# Side-chain edits in a minibinder against RNA pyrophosphohydrolase

The target was RNA pyrophosphohydrolase, with the sequence: MEKNSTFRYGVGIMLINNENKVFVGQRVKESSEAWQMPQGGIDEGENPDQALMREVLEEIGTDNIEIIAGSSDWYQYNIPEQFIPLWWGGKYIGQKQKWYLAKFLGNDSEININTEIPEFINWKWVDVEELPELIVSFKKKLYQDLVEEFKPIIDKLSGS

The starting minibinder had the sequence: SEAERLREALKRVKERFRELSEIAFRLVEEHGTLSDDDQERLSSEFAAVRSTADRIAARAKASGLFDARFASLFRSLYNVP

This is the structural model for those sequences.
Amino acid sequence: MEKNSTFRYGVGIMLINNENKVFVGQRVKESSEAWQMPQGGIDEGENPDQALMREVLEEIGTDNIEIIAGSSDWYQYNIPEQFIPLWWGGKYIGQKQKWYLAKFLGNDSEININTEIPEFINWKWVDVEELPELIVSFKKKLYQDLVEEFKPIIDKLSGS
Amino acid sequence: SEAERLREALKRVKERFRELSEIAFRLVEEHGTLSDDDQERLSSEFAAVRSTADRIAARAKASGLFDARFASLFRSLYNVP
Repeated sequence: MEKNSTFRYGVGIMLINNENKVFVGQRVKESSEAWQMPQGGIDEGENPDQALMREVLEEIGTDNIEIIAGSSDWYQYNIPEQFIPLWWGGKYIGQKQKWYLAKFLGNDSEININTEIPEFINWKWVDVEELPELIVSFKKKLYQDLVEEFKPIIDKLSGS
Repeated sequence: SEAERLREALKRVKERFRELSEIAFRLVEEHGTLSDDDQERLSSEFAAVRSTADRIAARAKASGLFDARFASLFRSLYNVP
């Protein structure tokens, strides 16, 4: 049975530092102007928390984080139709992702994007409000919704 | 070792997949769509990448090397923007 309504299940992380700025990276051999938060698929046999810790270690080289909150529900996005036959051979039409707000407990020197198979070629800390303007257009709504959910929590950390 | 050769082959597949994805992404960003010629060319190139990945996975499975680490690397081949 051929179906192209299947979603790839994954996790993502809004990782903040002591200034409440968010970690973003540029992907290897992707548009040099797009900056994204770390994300990756959930492996067979993992729960979302396990996938998160694995992806953080694989993508930024450290697991020195404290999870503050998980998203209230799964976030979903579709990829543009013209990419479906290209990227996954038609297997997936989008992703369903559980997102986490987490605090980085280390110094910037602990971040190492030069991993075995790197996802990122550069990284930086940005203001949380910048995120929707830094990501590829078809993920802009996702990033807007993530900011809406997590920014109030971030503001309470700095305000209270 | 065979494991090292297979992992190195996966890294090359990942690099090629990302090169093709960047080309496709830029064309869509620049033009709003893919022309019929670009769609056909890119589809053929991505199919070749997938065929190579499938052969590597088959060899890893036949050799008992398709463990959790290899599976994770294999899944990361198709991470998209």

All structures and binding outcomes described here are computational estimates, and none was measured experimentally.

## Tyr78His

The first step, Tyr78His in the binder's third helix, was predicted to bind about as well as the starting design, which remained the current lead. Tyrosine had rested against target Trp88 and hydrogen-bonded to it through the backbone. Histidine kept the side-chain contact, while its backbone bonded to target Arg8 instead. A smaller aromatic ring apparently sufficed beside the tryptophan.

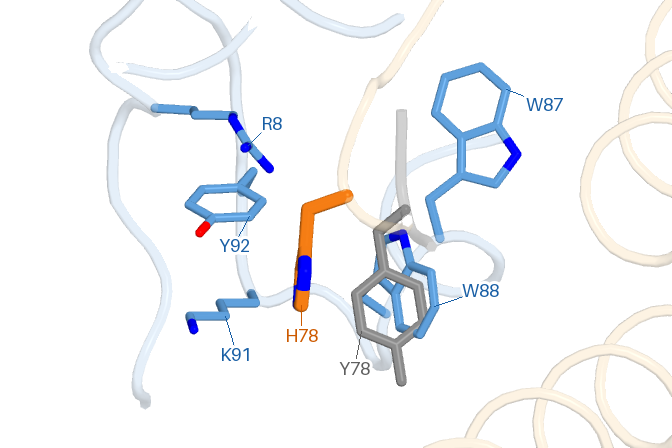
Tyr78His near target Arg8, Trp87 and Trp88, with the old side chain in gray, the new one in orange and target residues in blue. The close-ups each come from a single predicted structure, whose polar contacts are dashed; only those that persist from model to model count as bonds in the text.

## Ser43Gln

Ser43Gln, in the second helix, outperformed the starting design in silico and became the current lead. Serine had only grazed target Leu86, whereas glutamine lay against both Pro85 and Leu86. Although glutamine ends in a polar amide, its methylene groups can cover a nonpolar surface, so the extra reach probably explains the gain.

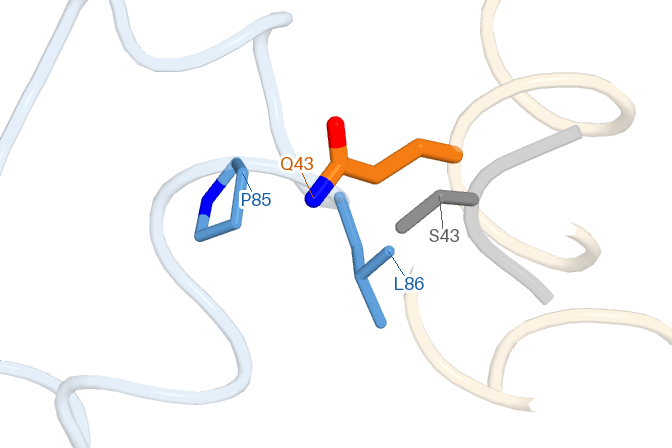
Ser43Gln beside target Pro85 and Leu86.

## Ser21Asn

Ser21Asn, in the first helix, left predicted binding essentially unchanged and was not retained. Both serine and asparagine hydrogen-bonded to target Trp87, so the edit exchanged one small polar partner for another. Nearby, binder Phe17 lost contact with the same tryptophan, at no evident net cost.

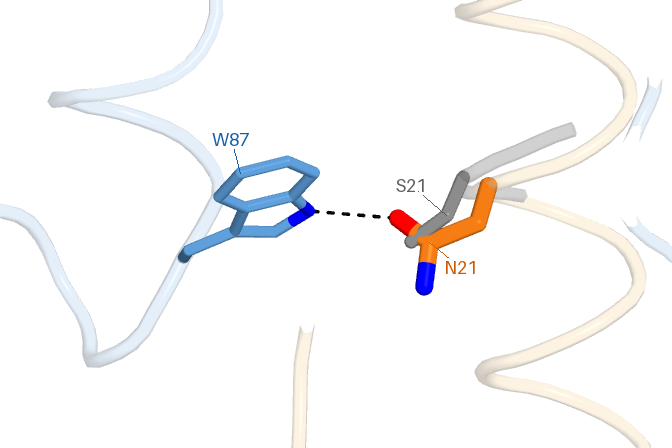
Ser21Asn beside target Trp87.

## Tyr78His with Gln43 in place

Tried again on the current lead, Tyr78His was predicted to be tolerated without benefit, and tyrosine stayed. As before, histidine leaned on target Trp88 and moved its backbone hydrogen bond from that residue to Arg8. The agreement between the two backgrounds suggested that the tyrosine hydroxyl contributed little.

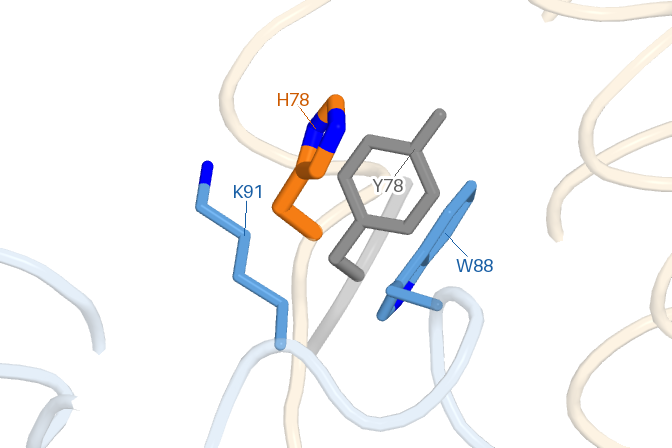
Tyr78His near target Trp88 and Lys91.

## Glu19Asp

Glu19Asp made no appreciable difference in silico, so the current lead stood. The glutamate, in the first helix, had no persistent partner on the target, while the shorter aspartate formed a salt bridge with target Lys29. Ion pairs at the edge of an interface compete with water, which may be why this one brought no advantage.

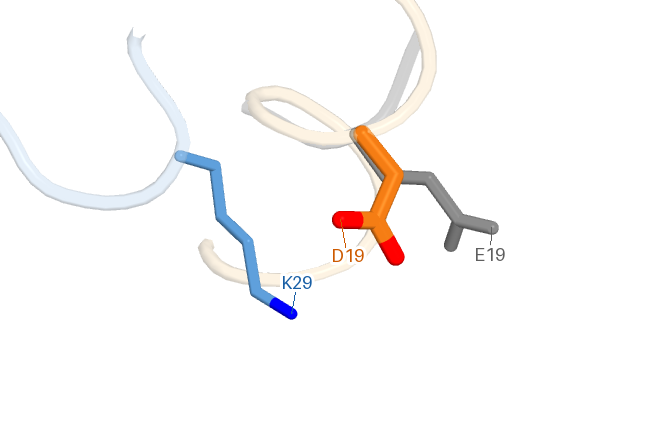
Glu19Asp beside target Lys29.

## Leu42Ile/Arg50Met

The paired second-helix edits Leu42Ile/Arg50Met were predicted to weaken binding and were discarded. Isoleucine preserved the leucine's contact with target Leu86. Arg50 had hydrogen-bonded to the backbone of Leu86 and touched target Gly89, whereas methionine, which cannot donate such a bond from its side chain, made no lasting contact. Binder Arg18 also lost its salt bridge to target Glu119. Since the edits came together, neither could be blamed alone; β-branched isoleucine is also less favorable than leucine in a helix.

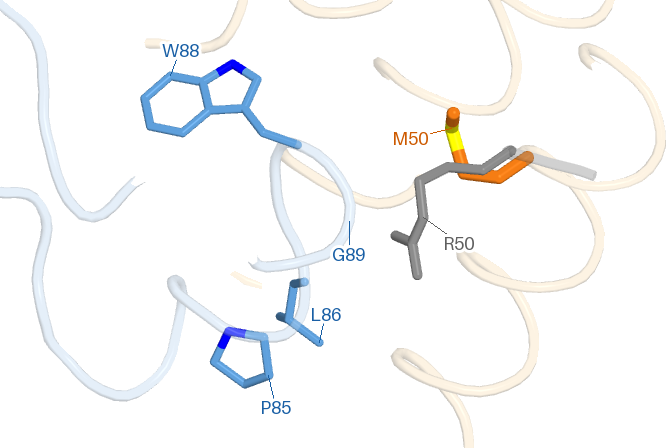
Arg50Met, one of the paired edits, near target Pro85, Leu86, Trp88 and Gly89.

## Lys14Ile

With Lys14Ile in the first helix, the design was predicted to bind about as well as the current lead, and the edit was dropped. Isoleucine maintained the lysine's contact with target Ile117 but gave up its salt bridge to Glu119. Elsewhere, binder Lys11 and Arg75 gained salt bridges to target Glu116 and Glu58. Either these compensated, or the nonpolar contact was the more useful part of what lysine supplied.

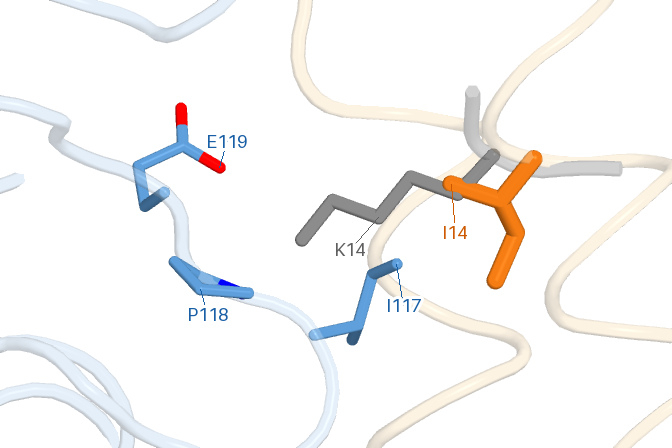
Lys14Ile near target Ile117, Pro118 and Glu119.

## Arg50Gln

Arg50Gln was predicted to be neutral, and arginine was kept. Glutamine lost both the hydrogen bond to the target's Leu86 backbone and the contact with Gly89, merely brushing Trp88. Binder Arg18 again lost its salt bridge to target Glu119. These losses were therefore unlikely to explain Leu42Ile/Arg50Met by themselves, leaving the isoleucine, the methionine or their combination as possible causes.

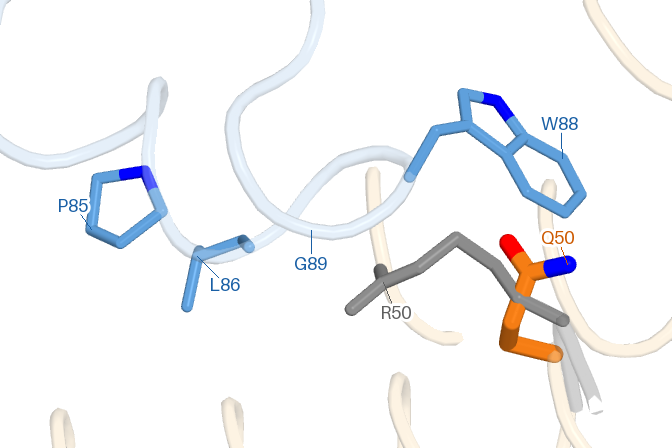
Arg50Gln near target Pro85, Leu86, Trp88 and Gly89.

## Phe25Leu

Phe25Leu, in the first helix, was predicted to strengthen binding and was carried forward into the current lead. Phenylalanine had sat against target Phe83, Trp87 and Phe138, while leucine touched only the first two. The contacts alone did not explain the improvement, since the edit removed one. A smaller aliphatic side chain may have fitted more comfortably among the target's aromatic rings.

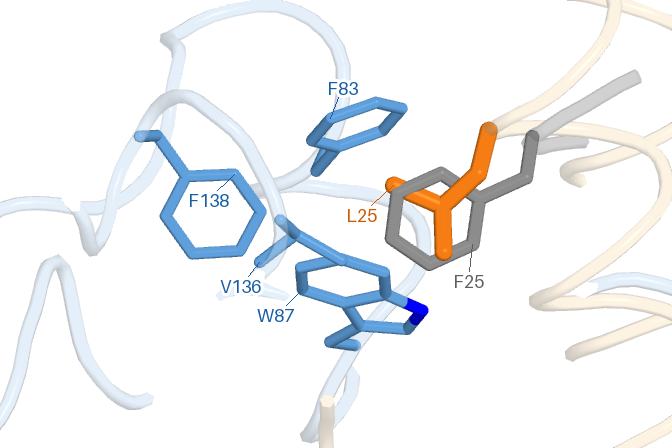
Phe25Leu among target Phe83, Trp87, Val136 and Phe138.

## Pro81Val

Replacing the binder's last residue, Pro81Val, was predicted to be damaging, and proline was retained. Proline had touched target Trp87. Valine reached Ile79 and Trp88 as well and made a backbone hydrogen bond to target Lys139, but binder Asn79 lost its hydrogen bond to target Glu119. The added contacts thus gave no net benefit, possibly because the rigid proline ring had helped to position the tail.

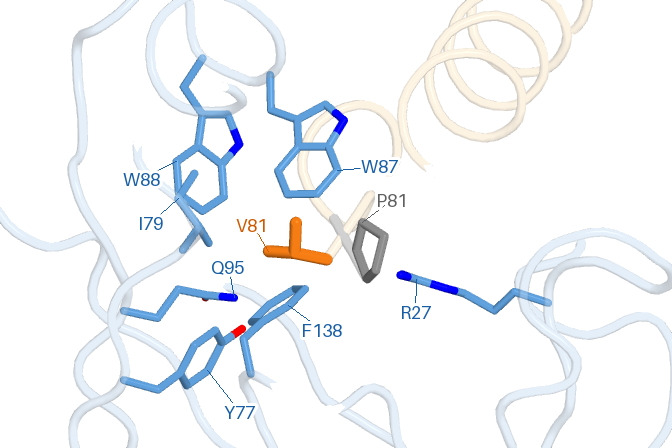
Pro81Val near target Arg27, Tyr77, Ile79, Trp87 and Trp88.

## Arg18Lys/Ser21Glu

The design carrying Arg18Lys/Ser21Glu, both in the first helix, was predicted to bind better and became the current lead. Lys18 kept the arginine's contact with target Arg27 and its hydrogen bonds to the backbones of Pro118 and Glu119, and added one to the backbone of Arg27. Glu21 gave up the serine's hydrogen bond to target Trp87 but still lay against the ring, and it formed a salt bridge with Arg27.

An acidic partner plausibly suited this target arginine, which had binder Lys14 and Lys18 close by. That reading fitted the neutral result for uncharged Asn21, although neither edit was tested alone and the credit belonged to the pair.

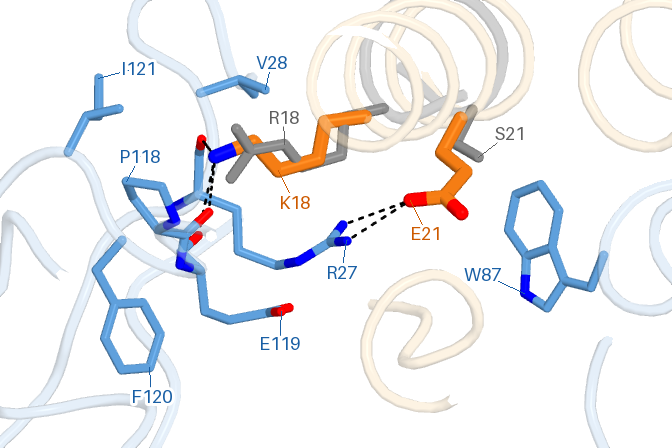
Arg18Lys/Ser21Glu near target Arg27, Val28, Trp87, Pro118 and Glu119.

## Leu25Phe/Gln43Ser

Leu25Phe/Gln43Ser, which restored two starting residues, underperformed the current lead in silico and was not adopted. In the current lead, Leu25 touched only target Phe83; phenylalanine also reached Trp87 and Phe138. Serine fell back to glancing contact with target Pro85 and Leu86, and binder Ala24 and Val28 lost contact with target Trp87 and Gln82, respectively. The loss could not be divided between the edits, but it agreed with the separate gains from Leu25 and Gln43.

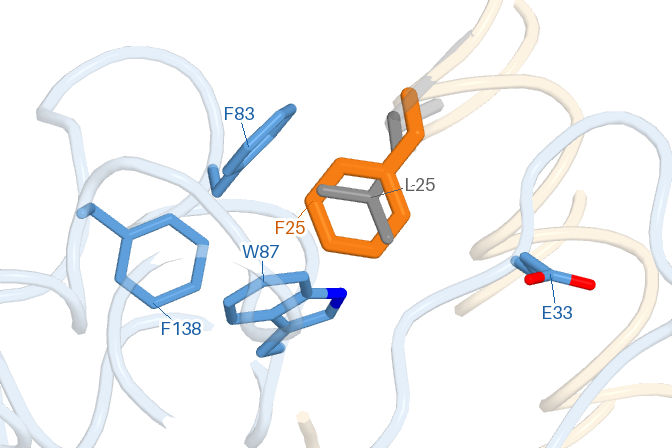
Leu25Phe, one of the paired edits, near target Glu33, Phe83, Trp87 and Phe138.

## Phe17Gln

Predicted binding worsened with Phe17Gln, so the phenylalanine stayed. Neither side chain at this first-helix position held a consistent contact with the target, and direct interactions did not account for the result. Phenylalanine may have supported the binder's own helical packing, which a polar residue could loosen. Binder Ala24 did lose its contact with target Trp87.

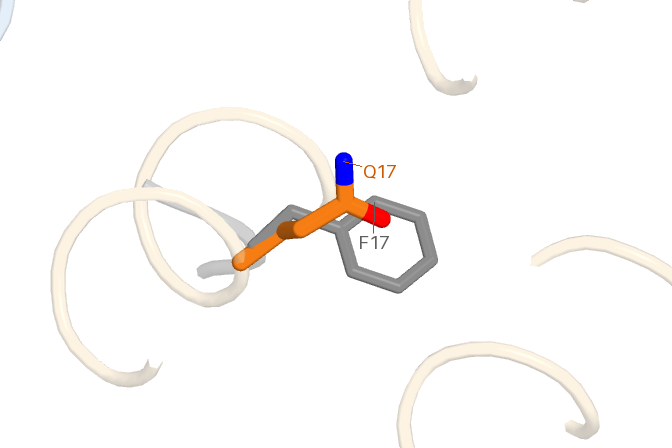
Phe17Gln, with no target residue near enough to be drawn.

## Leu77Tyr

Leu77Tyr, in the third helix, was predicted to bind worse than the current lead and was set aside. Leucine had made slight contact with target Ile117, and tyrosine found no stable partner. Binder Lys18 also lost its hydrogen bond to the backbone of target Pro118, and Ala24 no longer met target Trp87. The bulkier ring may have disturbed the placement of the first helix.

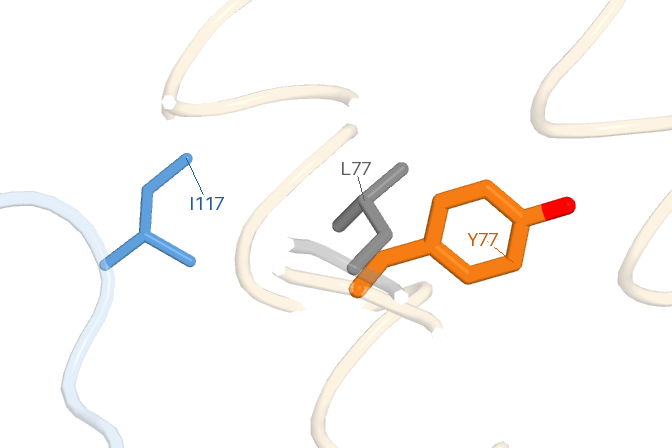
Leu77Tyr near target Ile117.

## Leu73Met

The third-helix edit Leu73Met performed on a par with the current lead in silico and was not kept. Methionine, similarly sized and nonpolar, covered target Glu116 and Ile117 as leucine had. Contact with target Trp87 passed from binder Ala24 to Leu25, so losing the Ala24 contact did not invariably carry a penalty.

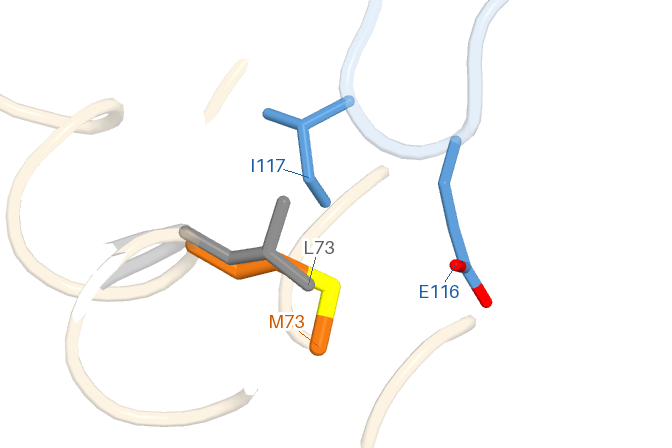
Leu73Met beside target Glu116 and Ile117.

## Asn79Asp

Asn79Asp, in the binder's tail, was predicted neither to strengthen nor to weaken binding, and the current lead was unchanged. Asparagine had hydrogen-bonded to target Arg8 and Glu59. Aspartate formed a salt bridge with Arg8, touched Gly40 and preserved the backbone-mediated bonds to Arg27 and Gly41. However, it also placed a negative charge near target Glu55, Glu59 and Glu119, and repulsion probably offset the new attraction.

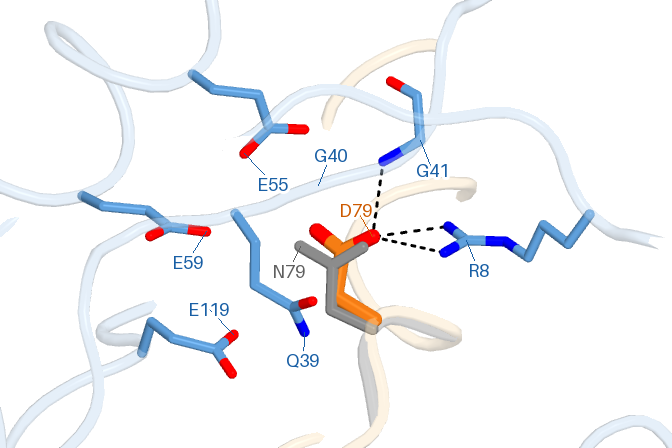
Asn79Asp among target Arg8, Gln39, Gly40, Gly41, Glu55, Glu59 and Glu119.

## The resulting design

The best design overall carried Arg18Lys/Ser21Glu/Phe25Leu/Ser43Gln. It was predicted to bind far better than the starting design, and its interface was modelled with confidence.

Its sequence was: SEAERLREALKRVKERFKELEEIALRLVEEHGTLSDDDQERLQSEFAAVRSTADRIAARAKASGLFDARFASLFRSLYNVP

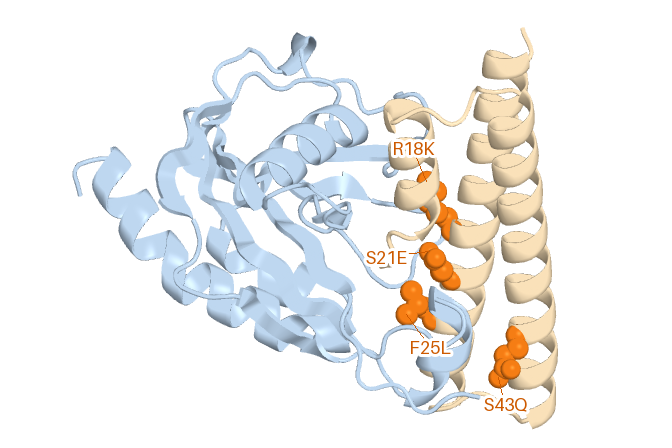
The final complex, with the target in pale blue, the binder in pale orange and the side chains that differ from the start as orange spheres.

## What the target wants from a binder

The predictions favored close coverage of the target's largely nonpolar stretch from Gln82 to Trp88. Binder Ala24, Leu25, Val28, Leu42, Phe46, Tyr78, Val80 and Pro81 supplied much of it, although several of these were never varied. Position 25 did better with leucine than with phenylalanine, and position 43 with a side chain long enough to reach target Pro85 and Leu86. Either tyrosine or histidine served at position 78.

Around target Arg27 and the Glu116 to Glu119 loop, the predictions favored Lys18 and Glu21 together, providing backbone hydrogen bonds and a complementary charge. Target Ile117 accepted nonpolar contact from lysine or isoleucine at binder position 14, and from leucine or methionine at position 73. In the tail, neutral Asn79 bonded to both basic and acidic target residues, and a negative charge there added nothing.

The edits to avoid, by prediction, were glutamine in place of Phe17, tyrosine in place of Leu77, valine in place of Pro81, and the pair Leu42Ile/Arg50Met. Additional contacts or salt bridges were not reliable signs of improvement, and residues with little direct contact could still matter, perhaps by holding the binder in shape.